User: The target is an antitoxin Xre/MbcA/ParS-like toxin-binding domain-containing protein from an unclassified Pseudomonas.

Its sequence: MRQLEDTRKPKVLPAETFWREMAFYESGPGLWKAIHVGLSAVFFFRMATLLGLREGALAEMLSIKLSMRRRWSKSGQMSRTESDLLYRIAEVFRDSLSLFEGDVSSAIMWLRTPATALNQIQPAALLTTHVGINLVKAHIGRIEHGVVG

The starting nanobody: DVQLVESGGGSVQAGGSLRLSCAASGKTLRGYSYGWFRQAPGKEREGVAAGRGVDGSTYYADSVKGRFTVSLDNAENTVYLQMNSLKPEDTALYYCAAGRFFPGNLLAPEKYDYWGQGTQVTVSS

Here is the predicted structure of the unmutated complex.
């Protein structure tokens, strides 16, 4: 069961500190190598923790099956394809935090709220493909640059 | 925290127009729900017009639809209420409000945490 944080005293995670708190690469050849080798289950756990979510709640949000999470734990690493997608999902979470000046619960709630600009689809529902991720990132970009729609 | 300062109130004849402004400081309103509420003497505070910065959604009370327009200028961090075709029943103290992101009807005053001091609008016959 997913648990929501109390919105009266919001947890704050500024977007500019996201990768530092993830203890992970923001750019460069080290990032490429880490994706190529495969992300660890620790990456997913740390992301859930920073977002104030249990792993199960984050997995449900991202449509990640329990069997996949069990495989990550058993093998120790995600596949290259899974790692590439999950890293880009993390970028969306970081970008969403900048919309709300680091207000974690607001960013999560926004990602789960149908958006008119996305044909009444929840932004989180689009994070299952790179195409969907691109749509969400572009939408955030338009909001940040004063173009809403 | 967010501080809100209203301006633009005043007296106008029926059929006239006014533009209210609400300057926000402390936080950018882009991540907030924002709105205008009004209260006439002896009546409960009611939602007039509201918007949501991150998606541009707007909500209007039936009594003001087509006459009032709410907007946010992100660059100036300022909410506006353009009031056209004003009627005597629009006479009230108008408040600007802001709240953290919430889905659903934006005209519910209990969802808003930050309030301005109000600006009086008086519409004479």
């Amino acid at each position: 069961m997913r648990q929501l944080e109390d919105t009266r005293k919001p947890k704050v995670l500024p977007a500019e500190t996201f990768w530092r708190e993830m203890a992970f690469y923001e750019s460069g050849p080290g990032l490429w190598k880490a994706i190529h080798v495969g992300l660890s289950a620790v990456f997913f756990f740390r992301m859930a923790t920073l977002l104030g979510l249990r792993e199960g709640a984050l997995a449900e949000m991202l449509s990640i099956k329990l069997s996949m999470r069990r495989r990550w734990s058993k093998s120790g690493q995600m596949s290259r394809t899974e790692s590439d997608l999950l890293y880009r999902i993390a970028e969306v979470f970081r970008d969403s935090l900048s919309l709300f000046e680091g207000d974690v619960s607001s960013a999560i709630m926004w990602l789960r709220t149908p958006a008119t600009a996305l044909n009444q689809i929840q932004p989180a529902a689009l994070l299952t493909t790179h195409v969907g991720i691109n749509l969400v990132k572009a939408h955030i970009g338009r909001i940040e640059h004063g173009v809403v729609g | 925290d967010v501080q809100l300062v209203e301006s633009g109130g005043g007296s106008v004849q029926a059929g006239g127009s006014l533009r209210l402004s609400c300057a926000a400081s402390g936080k950018t309103l882009r991540g907030y729900s924002y709105g205008w509420f009004r209260q006439a003497p002896g009546k409960e505070r009611e939602g007039v017009a509201a918007g949501r910065g991150v998606d541009g959604s707007t909500y209007y009370a039936d009594s003001v639809k087509g006459r009032f327009t709410v907007s946010l200028d992100n660059a100036e961090n300022t909410v506006y209420l353009q009031m056209n075709s004003l009627k005597p029943e629009d006479t009230a103290l108008y408040y600007c409000a802001a709240g953290r992101f919430f889905p659903g009807n934006l005209l519910a005053p209990e969802k808003y945490d930050y309030w301005g001091q109000g600006t009086q609008v008086t519409v004479s016959s």

How does this binder sit on it?

Reply: Nothing here is measured, as the structures and effects on binding are all computed. Numbering runs sequentially along each chain, without an antibody scheme.

In the binder's CDR3 loop, Phe101 lies against the target's Phe100, Met109, Trp110 and Thr113, and Pro103 also rests on Met109. Binder Arg100 forms a salt bridge with target Asp103, hydrogen-bonds to Ser105 and touches Pro10. From CDR2, Val54 meets target Phe100 and Trp110. From CDR1, Arg30 hydrogen-bonds to the backbone of target Ser98 and leans on Ile143 and Glu144.

User: With the substitution of binder threonine 28 to serine, does the nanobody become less sticky toward the target?

Reply: Thr28, in CDR1, only grazes target Glu101. The candidate is predicted to be about equally sticky, so the starting design remains the current lead. Ser28 makes a backbone hydrogen bond to Glu101, and threonine's extra methyl group seems to matter little.

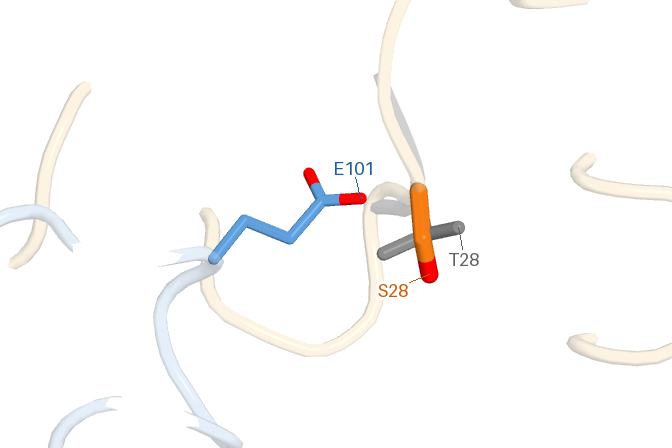
Threonine 28 to serine, with the old side chain gray, the new one orange and target Glu101 blue. Here and below, any dashes link polar atoms that lie close in one sampled model; a bond that most other predictions lack is treated as absent in the text.

User: Does phenylalanine 102 to tyrosine improve binding?

Reply: Phe102, in CDR3, brushes target Met109. The predicted effect is roughly neutral, so phenylalanine stays. Tyr102 has no lasting contact, though binder Pro103 now touches target Thr113. The added hydroxyl apparently finds no partner.

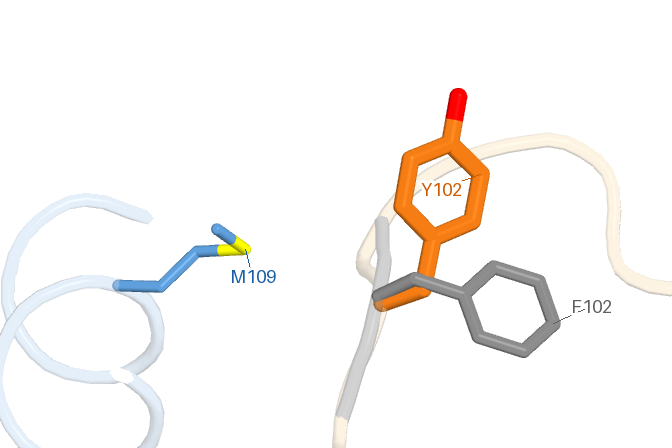
Phenylalanine 102 to tyrosine, with target Met109.

User: Does serine 57 to asparagine hurt binding?

Reply: Ser57, in CDR2, has no stable contact with the target. The substitution is predicted to help, and this candidate becomes the current lead. Asn57 hydrogen-bonds to target Thr116, probably because its amide reaches farther than serine's hydroxyl. Binder Val54 also gains contact with target Ile143.

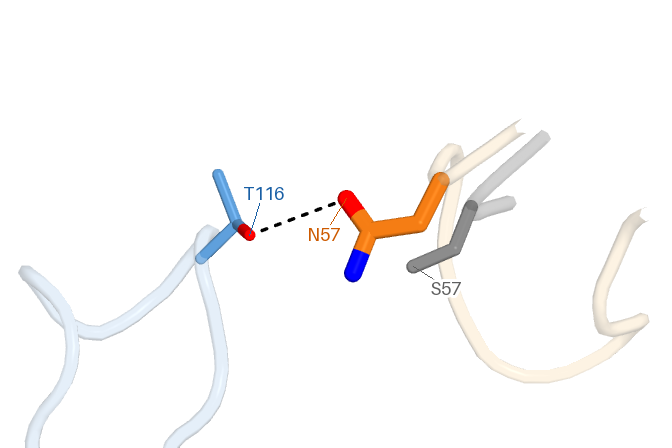
Serine 57 to asparagine, with target Thr116.

User: Binder Pro103 rests on target Met109. How does proline 103 to glutamate change affinity?

Reply: Predicted affinity falls sharply, so proline stays. The candidate cannot be placed reliably on the target. Glutamate may loosen a loop that proline stiffens, while bringing charge to a nonpolar neighbour.

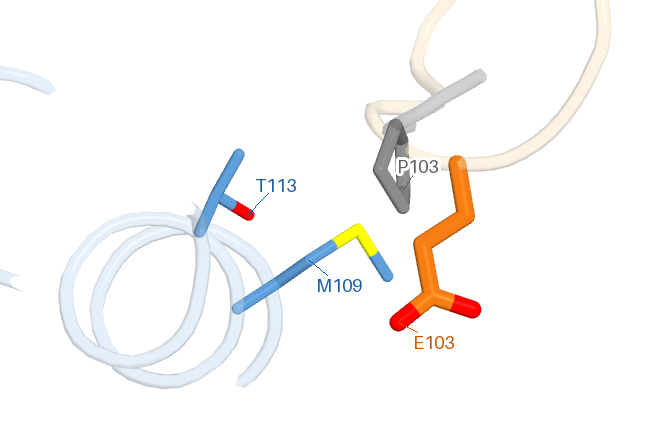
Proline 103 to glutamate, with target Met109 and Thr113.

User: Binder Arg100 engages target Pro10, Asp103 and Ser105. With arginine 100 to tyrosine, is the binder less sticky?

Reply: Yes, far less in the prediction, and the current lead stands. Tyr100 lies against Asp103, but the salt bridge and the bond to Ser105 are gone. Binder Phe101 gains packing and a backbone hydrogen bond with target Ser106, which apparently cannot make up for the lost charge pairing.

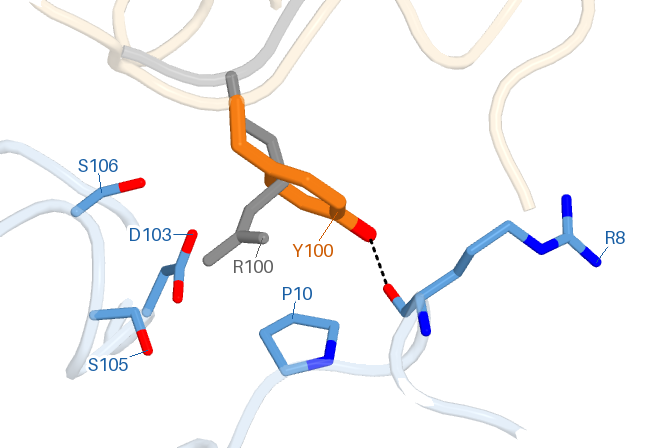
Arginine 100 to tyrosine, with target Pro10, Asp103, Ser105 and Ser106.

User: Does arginine 30 to tyrosine improve binding?

Reply: In the current lead, Arg30 leans on target Ile143. Predicted binding is much worse with tyrosine, so arginine stays. The binder's placement becomes uncertain. A rigid ring may be a poor replacement for a flexible, positive side chain near target Glu144.

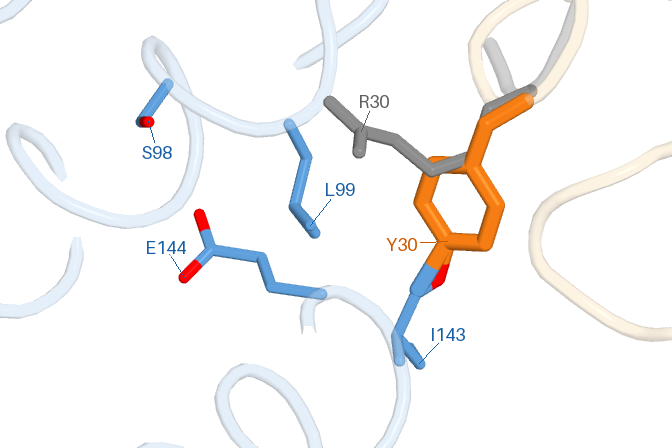
Arginine 30 to tyrosine, with target Ser98, Leu99, Ile143 and Glu144.

User: Does lysine 27 to histidine hurt binding?

Reply: Lys27, in CDR1, scarcely reaches target Glu101. Histidine is predicted to help and joins Asn57 in the current lead. His27 both hydrogen-bonds to Glu101 and lies against it. A compact ring may settle there more readily than a mobile lysine, despite lysine's complementary charge.

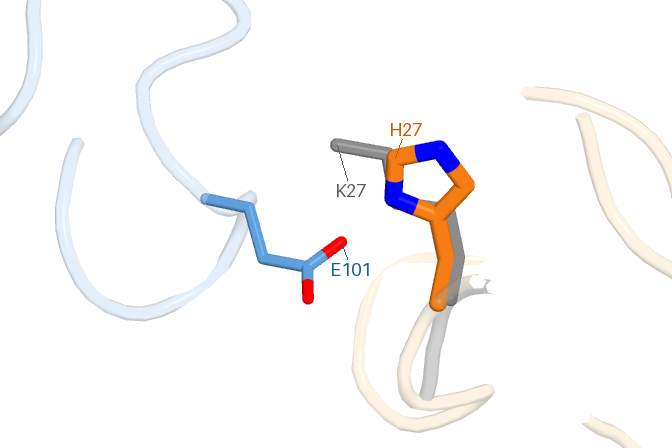
Lysine 27 to histidine, with target Glu101.

User: How do aspartate 55 to serine and proline 103 to glycine together change affinity?

Reply: Asp55, in CDR2, grazes target Val148, while Pro103 contacts target Met109. The pair is expected to lower affinity greatly, and neither is kept. No dependable pose emerges. Glycine could make CDR3 too flexible, but the two effects cannot be separated.

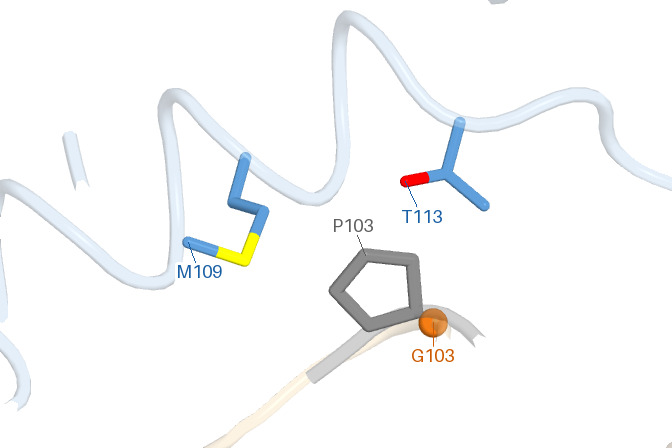
Proline 103 to glycine, overlaid on the earlier design's pose, with target Met109 and Thr113.

User: With phenylalanine 101 to glycine, does the binder lose stickiness?

Reply: Phe101 nestles among target Phe100, Met109, Trp110 and Thr113. The candidate is predicted to be far less sticky and is set aside. Its position on the target is unresolved. Removing the ring probably leaves this largely hydrophobic patch uncovered.

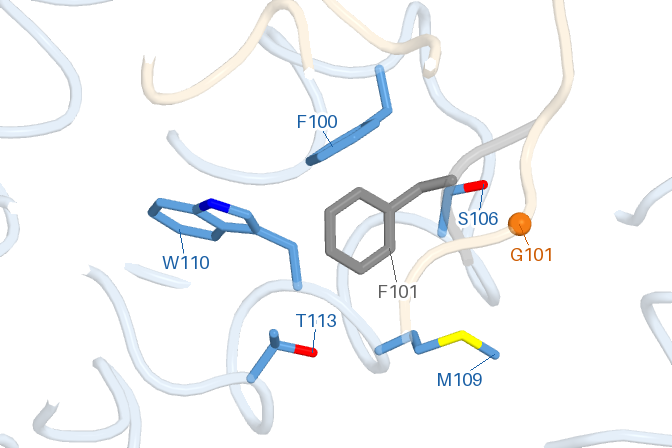
Phenylalanine 101 to glycine, overlaid on the earlier pose, with target Phe100, Met109, Trp110 and Thr113.

User: Does aspartate 55 to phenylalanine improve binding?

Reply: Asp55 has only its glancing contact with target Val148. Modelled binding becomes much worse, so aspartate stays. There is no trustworthy pose, and so faint an original contact does not explain the loss.

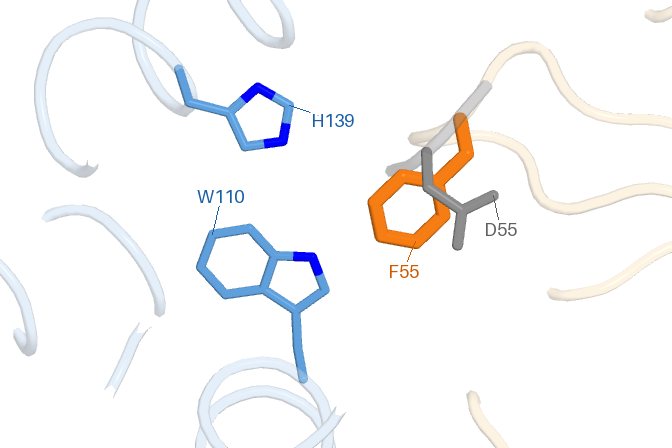
Aspartate 55 to phenylalanine, with target Trp110 and His139.

User: Does arginine 30 to histidine, combined with aspartate 55 to threonine, hurt binding?

Reply: Arg30 bonds to the backbone of target Ser98 and touches Ile143, while Asp55 skims target Val148. The pair badly hurts predicted binding and is dropped. The binder has no clear placement. Histidine may be too short to reach Ser98, though either substitution could be responsible.

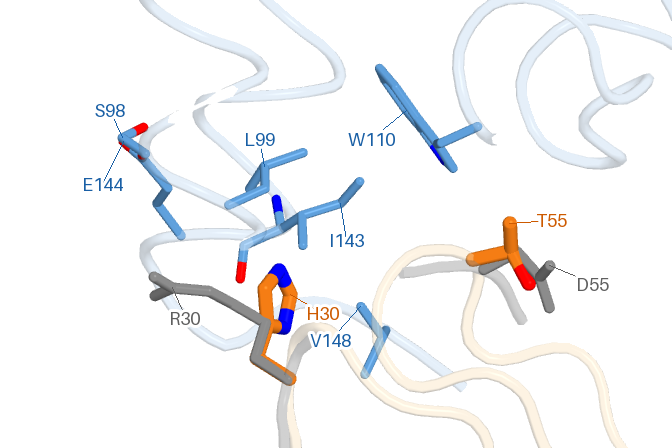
Arginine 30 to histidine and aspartate 55 to threonine, overlaid on the earlier pose, with target Ser98, Ile143 and Val148.

User: How does affinity change with arginine 30 to tyrosine plus glycine 56 to tyrosine?

Reply: Arg30 holds target Ser98 and Ile143, whereas Gly56, in CDR2, makes no consistent contact. Computed affinity drops steeply, leaving the current lead in place. No reliable pose is found. Tyr30 alone is very costly in the earlier candidate, so it may account for this, and the effect of Tyr56 is unknown.

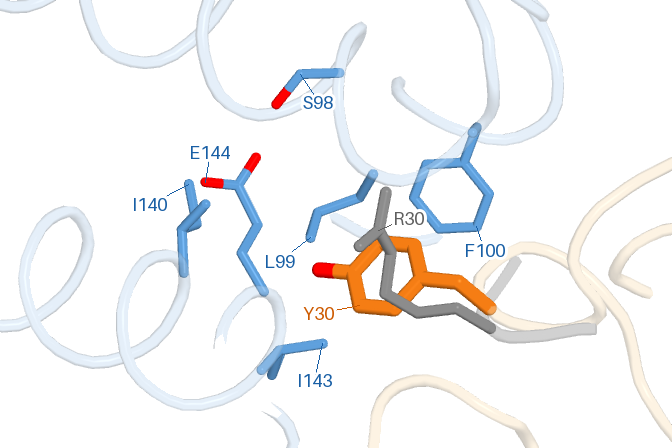
Arginine 30 to tyrosine, overlaid on the earlier pose, with target Ser98, Ile143 and Glu144.

User: Binder Phe101 covers target Phe100, Met109, Trp110 and Thr113. Does phenylalanine 101 to tryptophan make the binder less sticky?

Reply: Yes, it is predicted to be less sticky, so phenylalanine stays. Trp101 touches those same residues, but binder Arg30 loses contact with target Ile143. The larger ring may nudge the binder out of its preferred seat.

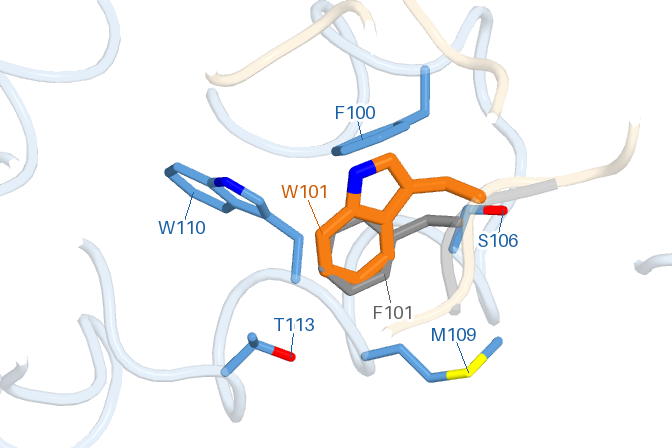
Phenylalanine 101 to tryptophan, with target Phe100, Met109, Trp110 and Thr113.

User: Do arginine 100 to asparagine and lysine 111 to arginine improve binding?

Reply: Arg100 engages target Pro10, Asp103 and Ser105, while Lys111, also in CDR3, has no regular partner on the target. Predicted binding is far worse, and neither is kept. The pose is uncertain. Losing the salt bridge is a plausible cause, but neither substitution is tested alone.

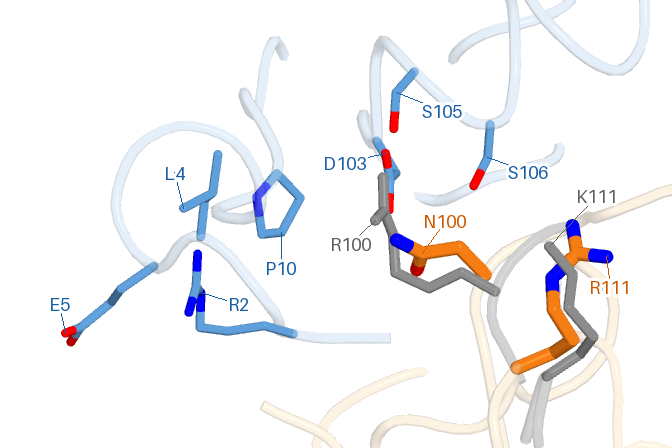
Arginine 100 to asparagine and lysine 111 to arginine, with target Pro10, Asp103 and Ser105.

User: Binder Asp55 just brushes target Val148. Does aspartate 55 to arginine hurt binding?

Reply: Yes, severely in the prediction, so the current lead holds. The candidate finds no convincing placement. Aspartate may support the shape of CDR2 or supply a useful negative charge, but the contacts do not settle this.

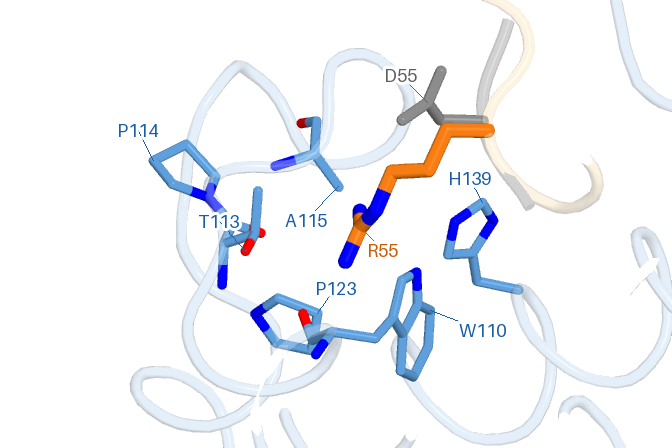
Aspartate 55 to arginine, overlaid on the earlier pose, with target Trp110, Thr113 and His139.

User: How does arginine 100 to leucine change affinity?

Reply: Arg100 pairs with target Asp103 and contacts Ser105 and Pro10. Leucine is expected to lower affinity greatly and is not adopted. The binding geometry is unresolved. Like tyrosine and asparagine, leucine lacks arginine's positive charge, which suggests that the salt bridge matters.

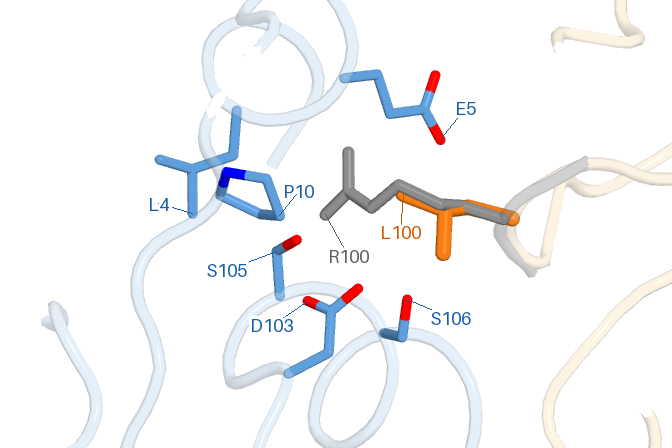
Arginine 100 to leucine, overlaid on the earlier pose, with target Pro10, Asp103 and Ser105.

User: With threonine 28 to arginine and glycine 56 to leucine, does the binder become less sticky?

Reply: In the current lead, Thr28 makes a backbone hydrogen bond to target Glu101, and Gly56 has no persistent contact. The candidate is predicted to be stickier and becomes the current lead. Arg28 keeps the backbone bond and also lies along Glu101, while Leu56 reaches target Val148. Both add packing that may help, so neither can take sole credit.

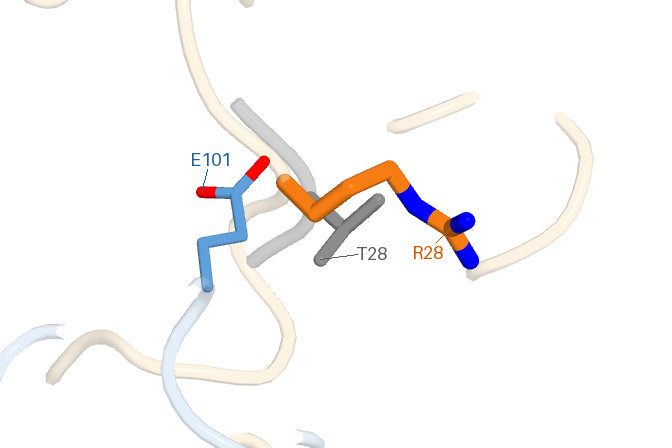
Threonine 28 to arginine, with target Glu101.

User: Which design comes out best overall?

Reply: It combines lysine 27 to histidine, threonine 28 to arginine, glycine 56 to leucine and serine 57 to asparagine. Its predicted binding is far better than the starting design's, and its interface is modelled with confidence.

Its sequence: DVQLVESGGGSVQAGGSLRLSCAASGHRLRGYSYGWFRQAPGKEREGVAAGRGVDLNTYYADSVKGRFTVSLDNAENTVYLQMNSLKPEDTALYYCAAGRFFPGNLLAPEKYDYWGQGTQVTVSS

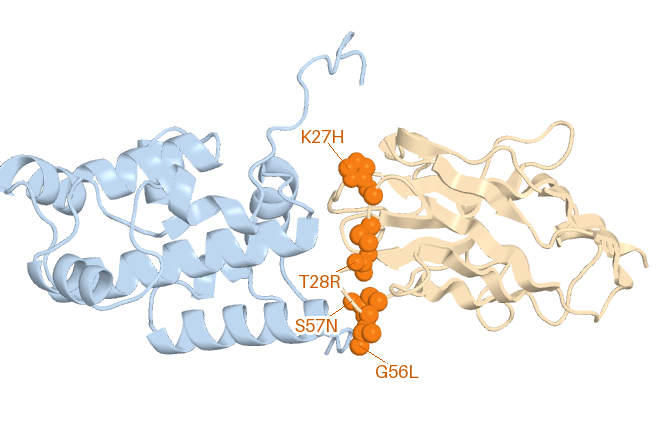
The whole final complex, with the target pale blue, the binder pale orange and the side chains that differ from the start as orange spheres.

User: What does this target want from a binder?

Reply: The predictions favor keeping the core and adding contacts around it. At binder position 101, phenylalanine suits the patch around target Phe100, Met109 and Trp110, flanked by the binder's nonpolar Val54 and Pro103. Long, positive arginines suit position 100, facing target Asp103 and Ser105, and position 30, facing target Ser98 and Ile143.

Around that core, they favor hydrogen-bonding side chains, with His27 meeting target Glu101 and Asn57 meeting target Thr116. Arg28 and Leu56 are favored as a pair, lying against target Glu101 and Val148 respectively.

They disfavor replacing either core arginine, removing or enlarging the ring at 101, and putting glutamate at 103. They also favor leaving binder Asp55 alone: it hardly touches the target, yet every candidate that replaces it is predicted to bind far worse.